User: The target is an ArsR family transcriptional regulator from the FCB group.

Target sequence: MNNSIIEEYKLHANLMKALSHTTRLFIVNELAITPRCVNDLTKMVDVDISTMSKHLSILKNADIVCGKKQGNKIYYELKMKCVLDFFNCANKIIKTK

Starting nanobody, numbered sequentially: QVQLQESGGGTVQPGGSLKLSCSAAPELFRSAHVMGWFRQAPGQEREFVAGIYRRNDNTYYADSVKGRFTISRDNAMNAVYLQMNSVKAEDTAVYYCAAILLSGDGGFPVPKFYWGQGTQVTVSS

Structure prediction before any mutation:
């Protein structure tokens, strides 16, 4: 393996950056309930469609969500469900404070 | 103790109507972020059908049931209902009531699902 140690952390850092936004955390929670299209998510959050599409692209590029065509719409669903386990783990420590 | 109890399932002819009811424990009903219905046909994963959000009573439907099914809530009875109209053969499934809480108490909100035992709906001619 010919990678520098720093290169190994870039993937992990990009994953954490993708989750480091209040709107994207909201999206993760709503997609944990059911798959949703961009229009549904936009109605839930007061942002325009282009802003919502950027958030979904960031989550998709980090492999947290995936998109599937269903008719003429793209439905997003949570791919990396283990992020919820991370949140539960963090909550055990945060709530004890 | 049972926190969610479905009723109203049964056999219905194509094009017919059926109303499902879900009675919830009062604390669960008051705390749920979303109350709703999921369904599962044999050999398939459980899929979302309809939901009603506590915050603003907004309703959301799967595309396959839009215009045919209506979800409603009765706060006095701690109940949610699914009115199924113009039913089709593909609506045959076990229907589950769900309450979804965001259990984050000062931390990150994380969805937690509470499920009923399910009620069978069969659409047959």
């Amino acid at each position: 393996m010919n990678n520098s140690i720093i290169e190994e952390y870039k993937l992990h850092a990009n994953l954490m950056k993708a989750l480091s936004h209040t709107t994207r955390l909201f999206i993760v929670n709503e997609l944990a309930i059911t798959p949703r299209c961009v229009n549904d998510l936009t109605k839930m959050v007061d942002v325009d469609i282009s802003t919502m599409s950027k958030h979904l692209s960031i989550l998709k590029n980090a492999d947290i969500v995936c998109g599937k065509k269903q008719g003429n719409k793209i439905y997003y669903e949570l791919k990396m469900k283990c992020v919820l386990d991370f949140f539960n783990c963090a909550n055990k420590i945060i709530k004890t404070k | 103790q049972v926190q969610l109890q479905e009723s109203g399932g049964g056999t219905v002819q194509p094009g017919g109507s059926l109303k499902l009811s879900c009675s919830a424990a009062p604390e669960l009903f008051r705390s749920a972020h979303v109350m709703g219905w999921f369904r599962q046909a044999p050999g398939q994963e459980r899929e979302f059908v309809a939901g009603i959000y506590r915050r603003n009573d907004n309703t959301y439907y799967a595309d396959s049931v839009k215009g045919r099914f209506t979800i409603s809530r009765d706060n006095a009875m701690n109940a949610v209902y699914l009115q199924m109209n113009s039913v089709k053969a593909e609506d045959t499934a076990v229907y589950y009531c769900a309450a979804i809480l965001l259990s984050g108490d000062g931390g990150f909100p994380v969805p937690k699902f509470y499920w009923g035992q399910g009620t069978q709906v069969t659409v047959s001619s």

All structures and binding effects here are computed, not measured.

The first step changes the binder's Ser103, which grazes the target's Asn91, to Tyr. Would that give a firmer predicted hold?

Advisor: No, the predicted hold is about as firm as before. The tyrosine also only grazes Asn91, so its ring seems to add little. The starting design remains the template.

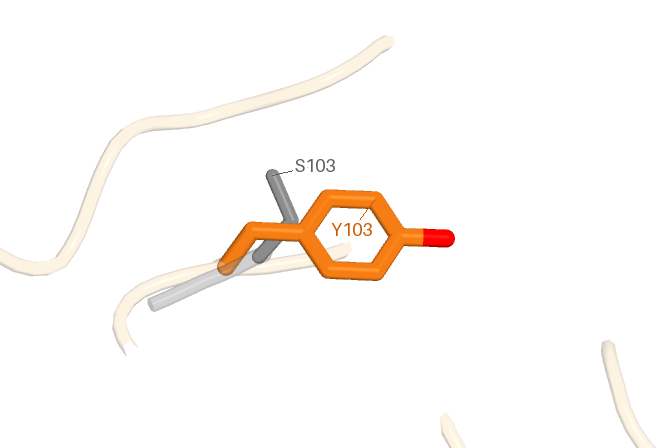
Ser103 to Tyr, with the old side chain gray and the new one orange; target residues, otherwise blue, are too distant to be drawn. Here and below, any dashes link polar atoms that lie close in one sampled model; the discussion ignores those that don't recur across predictions.

User: Val34 in CDR1 just brushes the target's Ile33. Is Val34 to Met expected to bind less well than the template?

Advisor: No, better binding is predicted. Methionine packs against Ile33, probably because its longer nonpolar chain spans the gap, and the binder's Tyr60 gains contact with the target's Lys43. Met34 joins the template.

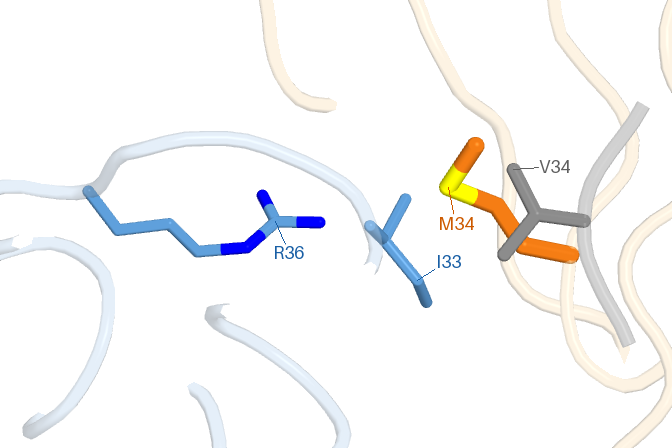
Val34 to Met, with the target's Ile33 and Arg36.

User: Leu102 in CDR3 rests against the target's Asn29. Does Leu102 to Phe push predicted affinity up or down?

Advisor: Neither, by prediction. The ring adds contact with the target's Ile33, but the binder's Pro111 loses Asn29, so the changes may cancel. Leu102 stays.

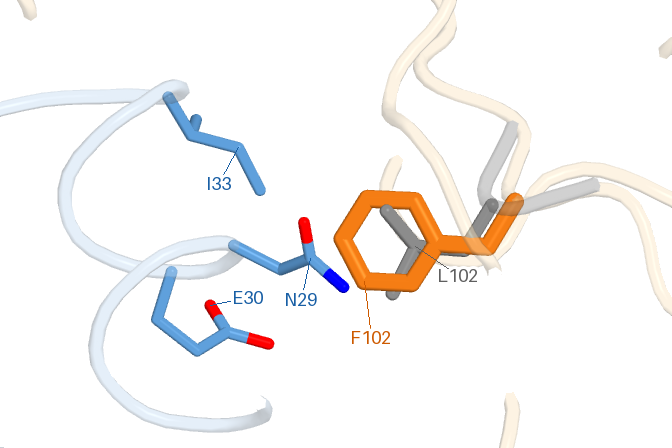
Leu102 to Phe, with the target's Asn29, Glu30 and Ile33.

User: Val110 in CDR3 lies against the target's Leu84, Phe87 and Asn88. Is Val110 to Ser predicted to be tighter, looser or the same?

Advisor: Far looser, as modelled, and no reliable pose emerges. A small polar serine probably cannot cover this largely hydrophobic helical patch. The template keeps valine.

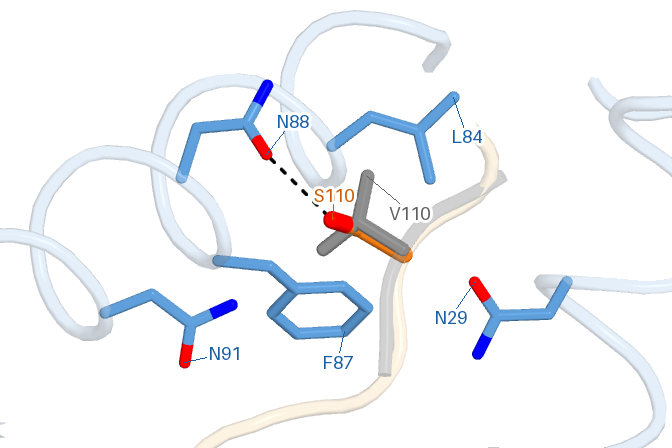
Val110 to Ser, with target residues including Leu84, Phe87 and Asn88.

User: Phe108 contacts the target's Phe87 and Ala90, with a backbone hydrogen bond to Asn91. Imagine changing only Phe108 to Asn. How would the computed affinity compare?

Advisor: Predicted affinity is much lower, and the binder cannot be placed with confidence. Asparagine has the same backbone, so the likely loss is the ring's hydrophobic packing. Phe108 stays.

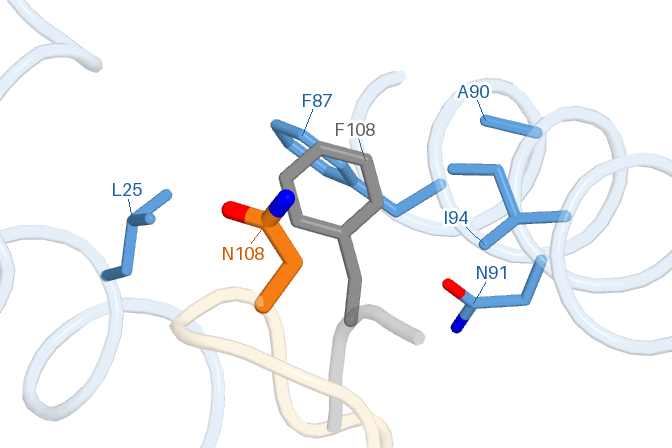
Phe108 to Asn, with target residues including Phe87, Ala90 and Asn91.

User: Gly106 sits at the edge of the target's Ile94. With Gly106 to Ser, would the binder be expected to hold more firmly?

Advisor: No, the predicted hold is similar. Serine only skims the target's Ile94 and Lys95. The binder's Phe108 and Pro111 gain packing while its Asp105 loses some, apparently an even trade. The template is unchanged.

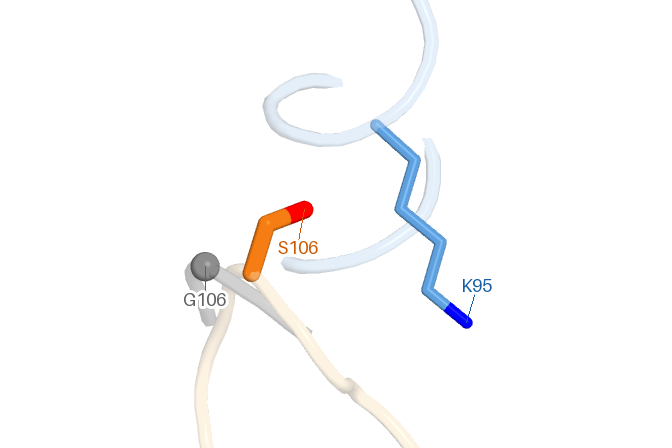
Gly106 to Ser, with the target's Lys95.

User: Tyr53 in CDR2 hydrogen-bonds to the target's Glu30 and Arg36 and packs against Glu30 and Met44. Should Tyr53 to Phe be expected to bind less well?

Advisor: Yes, it is predicted to bind far less well, with no dependable pose. Only the hydroxyl is removed, which suggests that its bonds to the two charged residues anchor the interface. Tyr53 stays.

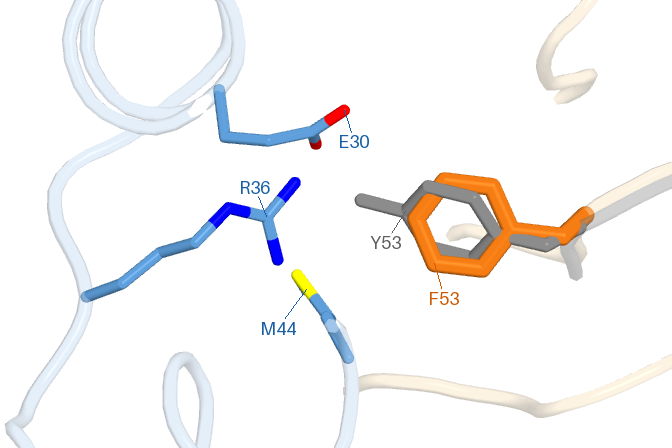
Tyr53 to Phe, with the target's Glu30, Arg36 and Met44.

User: At that same site, does Tyr53 to Val move the modelled affinity up or down?

Advisor: Sharply down in the prediction, again without a settled pose. Valine lacks both the hydroxyl and the ring's reach, so it presumably cannot fill either role. It is not adopted.

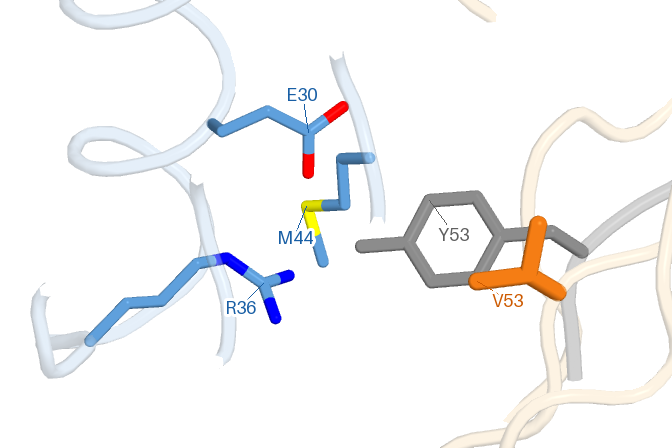
Tyr53 to Val, with the target's Glu30, Arg36 and Met44.

User: Tyr60 in CDR2 leans on the target's Asp40, Lys43 and Met44. What is the verdict on Tyr60 to Asp?

Advisor: Much looser predicted binding. Aspartate forms a salt bridge with the target's Arg36 but sits near the like charge of Asp40. Repulsion and the lost aromatic packing probably outweigh the bridge. The binder's Tyr53 and Asp105 also lose packing. Tyr60 stays.

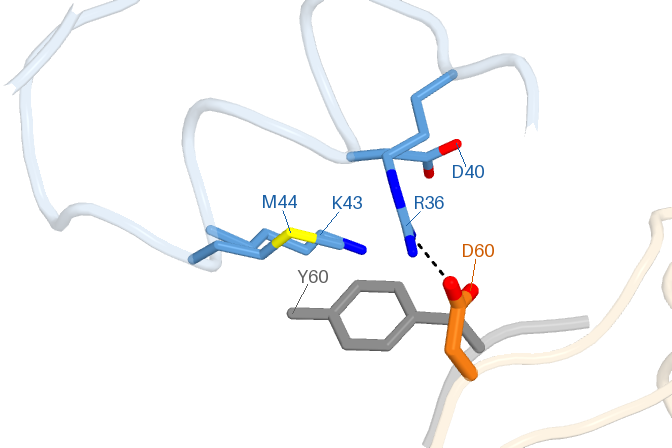
Tyr60 to Asp, with the target's Arg36, Asp40, Lys43 and Met44.

User: Imagine Leu102 to Ala together with Val110 to Thr. The leucine contacts the target's Asn29, and the valine its Leu84, Phe87 and Asn88. How would the computed affinity compare?

Advisor: It is predicted to be lower. Alanine hardly reaches Asn29, while threonine gains a hydrogen bond to the target's Asn91 but loses Leu84. The binder's Pro109 trades its backbone bond to Asn29 for packing. Reduced nonpolar contact may be responsible, though neither replacement can be singled out. Neither is kept.

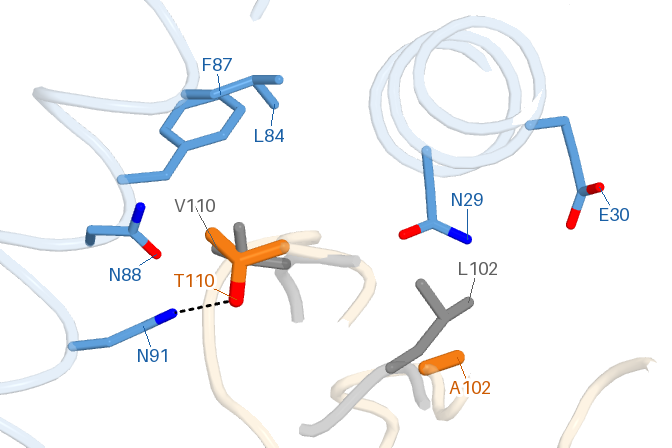
Val110 to Thr and Leu102 to Ala, with target residues including Asn29, Leu84, Phe87 and Asn91.

User: Pro109 in CDR3 makes a backbone hydrogen bond to the target's Asn29. Would Pro109 to Leu give a firmer predicted hold?

Advisor: Yes, firmer as modelled. Leucine keeps that bond and makes no new ones, so the contacts do not explain the gain. Removing proline's backbone constraint may let the loop settle better. Leu109 enters the template.

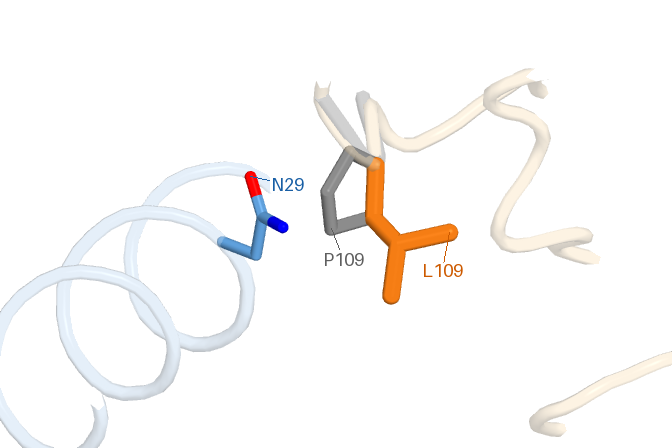
Pro109 to Leu, with the target's Asn29.

User: The next step pairs Arg55 to Ser with Leu109 to Pro. Arg55 has no stable target contact, and Leu109 has that backbone bond. Is this variant expected to bind less well?

Advisor: Yes, the predicted binding is weaker. Ser55 makes no lasting contact either, proline keeps the bond, and the binder's Pro111 picks up the target's Ala32. Undoing the previous gain could account for the drop, but the effect of Ser55 is not isolated. The template stands.

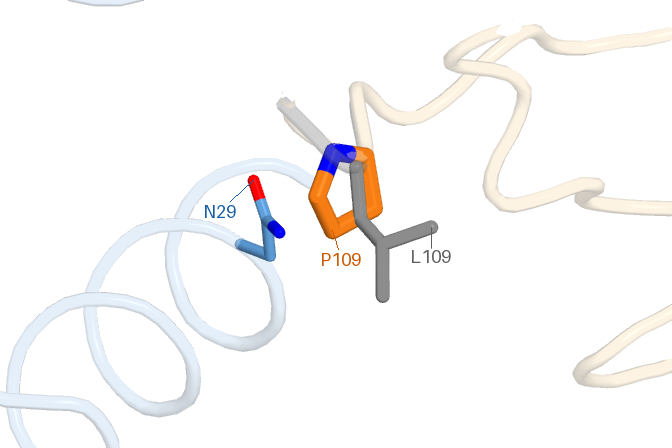
Leu109 to Pro, with the target's Asn29.

User: Gly104 grazes the target's Asn91, and Val110 covers its Leu84, Phe87 and Asn88. Do Gly104 to His and Val110 to Tyr push predicted affinity up or down?

Advisor: Far down, by prediction. Histidine makes no steady contact, while tyrosine retains valine's partners. Elsewhere, the binder's Tyr60 shifts from the target's Met44 toward Thr34, Pro35 and Asp40, and its Asp63 loses the target's Lys73 and Tyr75. Added bulk may tilt the binder, or the loop may need glycine's flexibility. Both replacements are dropped.

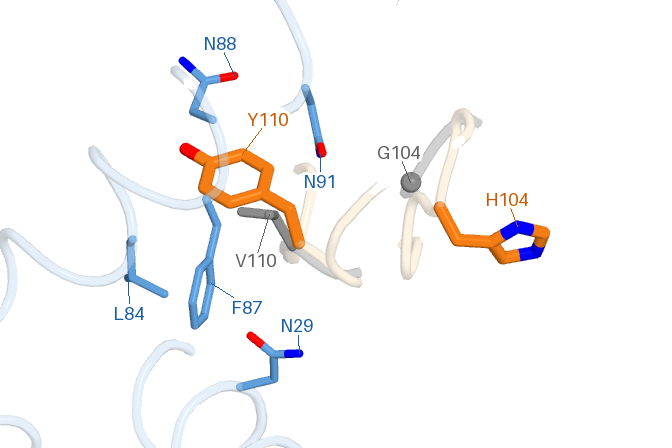
Val110 to Tyr and Gly104 to His, with target residues including Leu84, Phe87, Asn88 and Asn91.

User: Ser103 skims the target's Asn91, and the Leu109 backbone bonds to its Asn29. Is Ser103 to Gly with Leu109 to Pro predicted to be tighter, looser or the same?

Advisor: Looser, as computed. Glycine loses touch with Asn91, the backbone bond persists, and Pro111 again meets the target's Ala32. Both pairs that restore proline fare worse, which points toward position 109 without clearing Gly103. The template is unchanged.

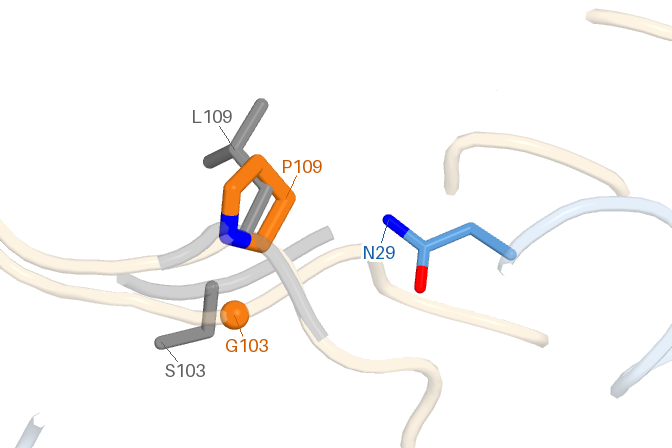
Leu109 to Pro and Ser103 to Gly, with the target's Asn29.

User: Imagine Tyr53 to Asp with Leu102 to Thr. Tyr53 engages the target's Glu30, Arg36 and Met44, while Leu102 now only brushes its Asn29. How would the modelled affinity compare?

Advisor: Predicted affinity is far lower. Threonine still brushes Asn29, but aspartate holds no steady contact. The binder also loses the hydrogen bond from His33 to the target's Glu30 and the salt bridge from Asp63 to Lys73. Given the earlier results at position 53, the short aspartate is the likelier cause, and Glu30 may repel it. Neither is kept.

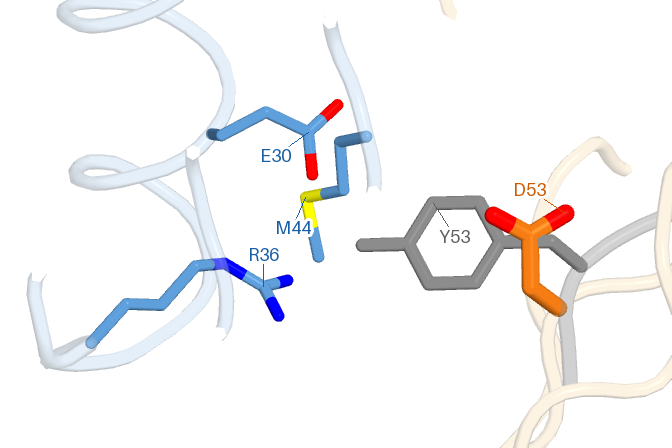
Tyr53 to Asp, with the target's Glu30, Arg36 and Met44.

User: His33 in CDR1 hydrogen-bonds to the target's Glu30, and Asp105 lightly touches its Lys95. Would His33 to Tyr with Asp105 to Gly be expected to hold more firmly?

Advisor: Yes, a firmer hold is predicted. Tyrosine keeps the hydrogen bond and adds packing against the target's Glu30 and Ile33, while glycine remains marginal to Lys95. The binder's Phe48 gains Ile33, its Tyr60 exchanges Met44 for Thr34 and Arg36, and its Asp63 loses the Lys73 salt bridge. The larger ring plausibly helps, but the two effects cannot be separated. Both enter the template.

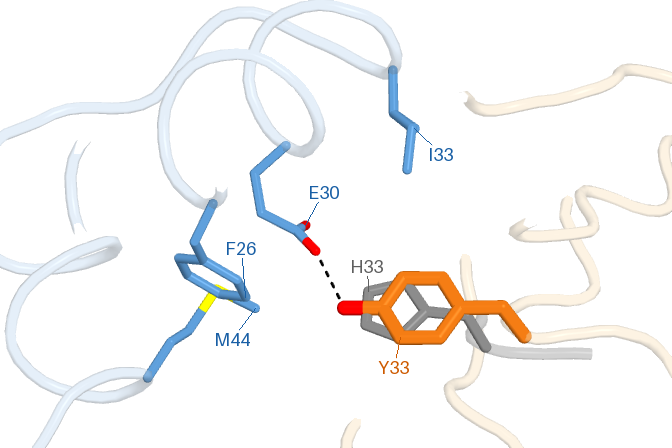
His33 to Tyr, with the target's Phe26, Glu30, Ile33 and Met44.

User: Which design is best overall, and what does this target want?

Advisor: The best carries His33 to Tyr, Val34 to Met, Asp105 to Gly and Pro109 to Leu. It is predicted to bind far better than the start, with a confidently modelled interface.

Final sequence: QVQLQESGGGTVQPGGSLKLSCSAAPELFRSAYMMGWFRQAPGQEREFVAGIYRRNDNTYYADSVKGRFTISRDNAMNAVYLQMNSVKAEDTAVYYCAAILLSGGGGFLVPKFYWGQGTQVTVSS

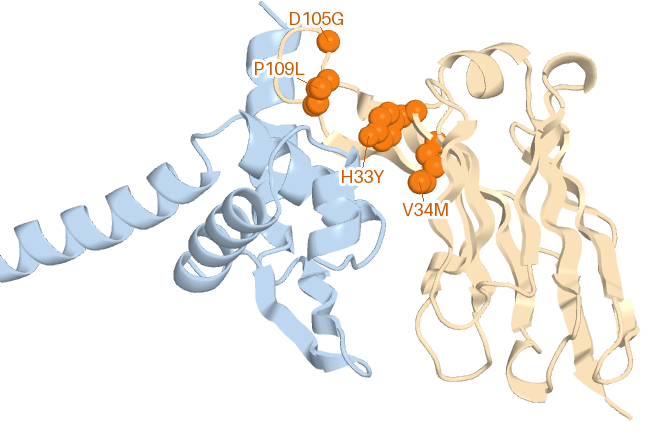
The final complex, with the target pale blue, the binder pale orange and the changed side chains as orange spheres.

The predictions favor tyrosines around the target's Glu30, Arg36 and Asp40, where ring and hydroxyl can both contribute. The binder's Tyr53 tolerates none of the replacements tried, Tyr60 far outperforms aspartate, and Tyr33 has support as part of a pair.

They also favor nonpolar cover for the target's Ile33, which meets the binder's Tyr33, Phe48, Ile100 and Phe113, and for the patch around the target's Phe87, served by aromatic Phe108 and compact Val110. Methionine is preferred to valine at binder position 34, and leucine to proline at 109, whose backbone bonds to the target's Asn29.

The modelled results argue against removing the Tyr53 hydroxyl, putting aspartate at binder position 60, or placing small polar side chains at 108 or 110. Extra bulk at 110 is suspect, though tested only in a pair. Larger side chains at 102, 103 and 106 bring no predicted gain.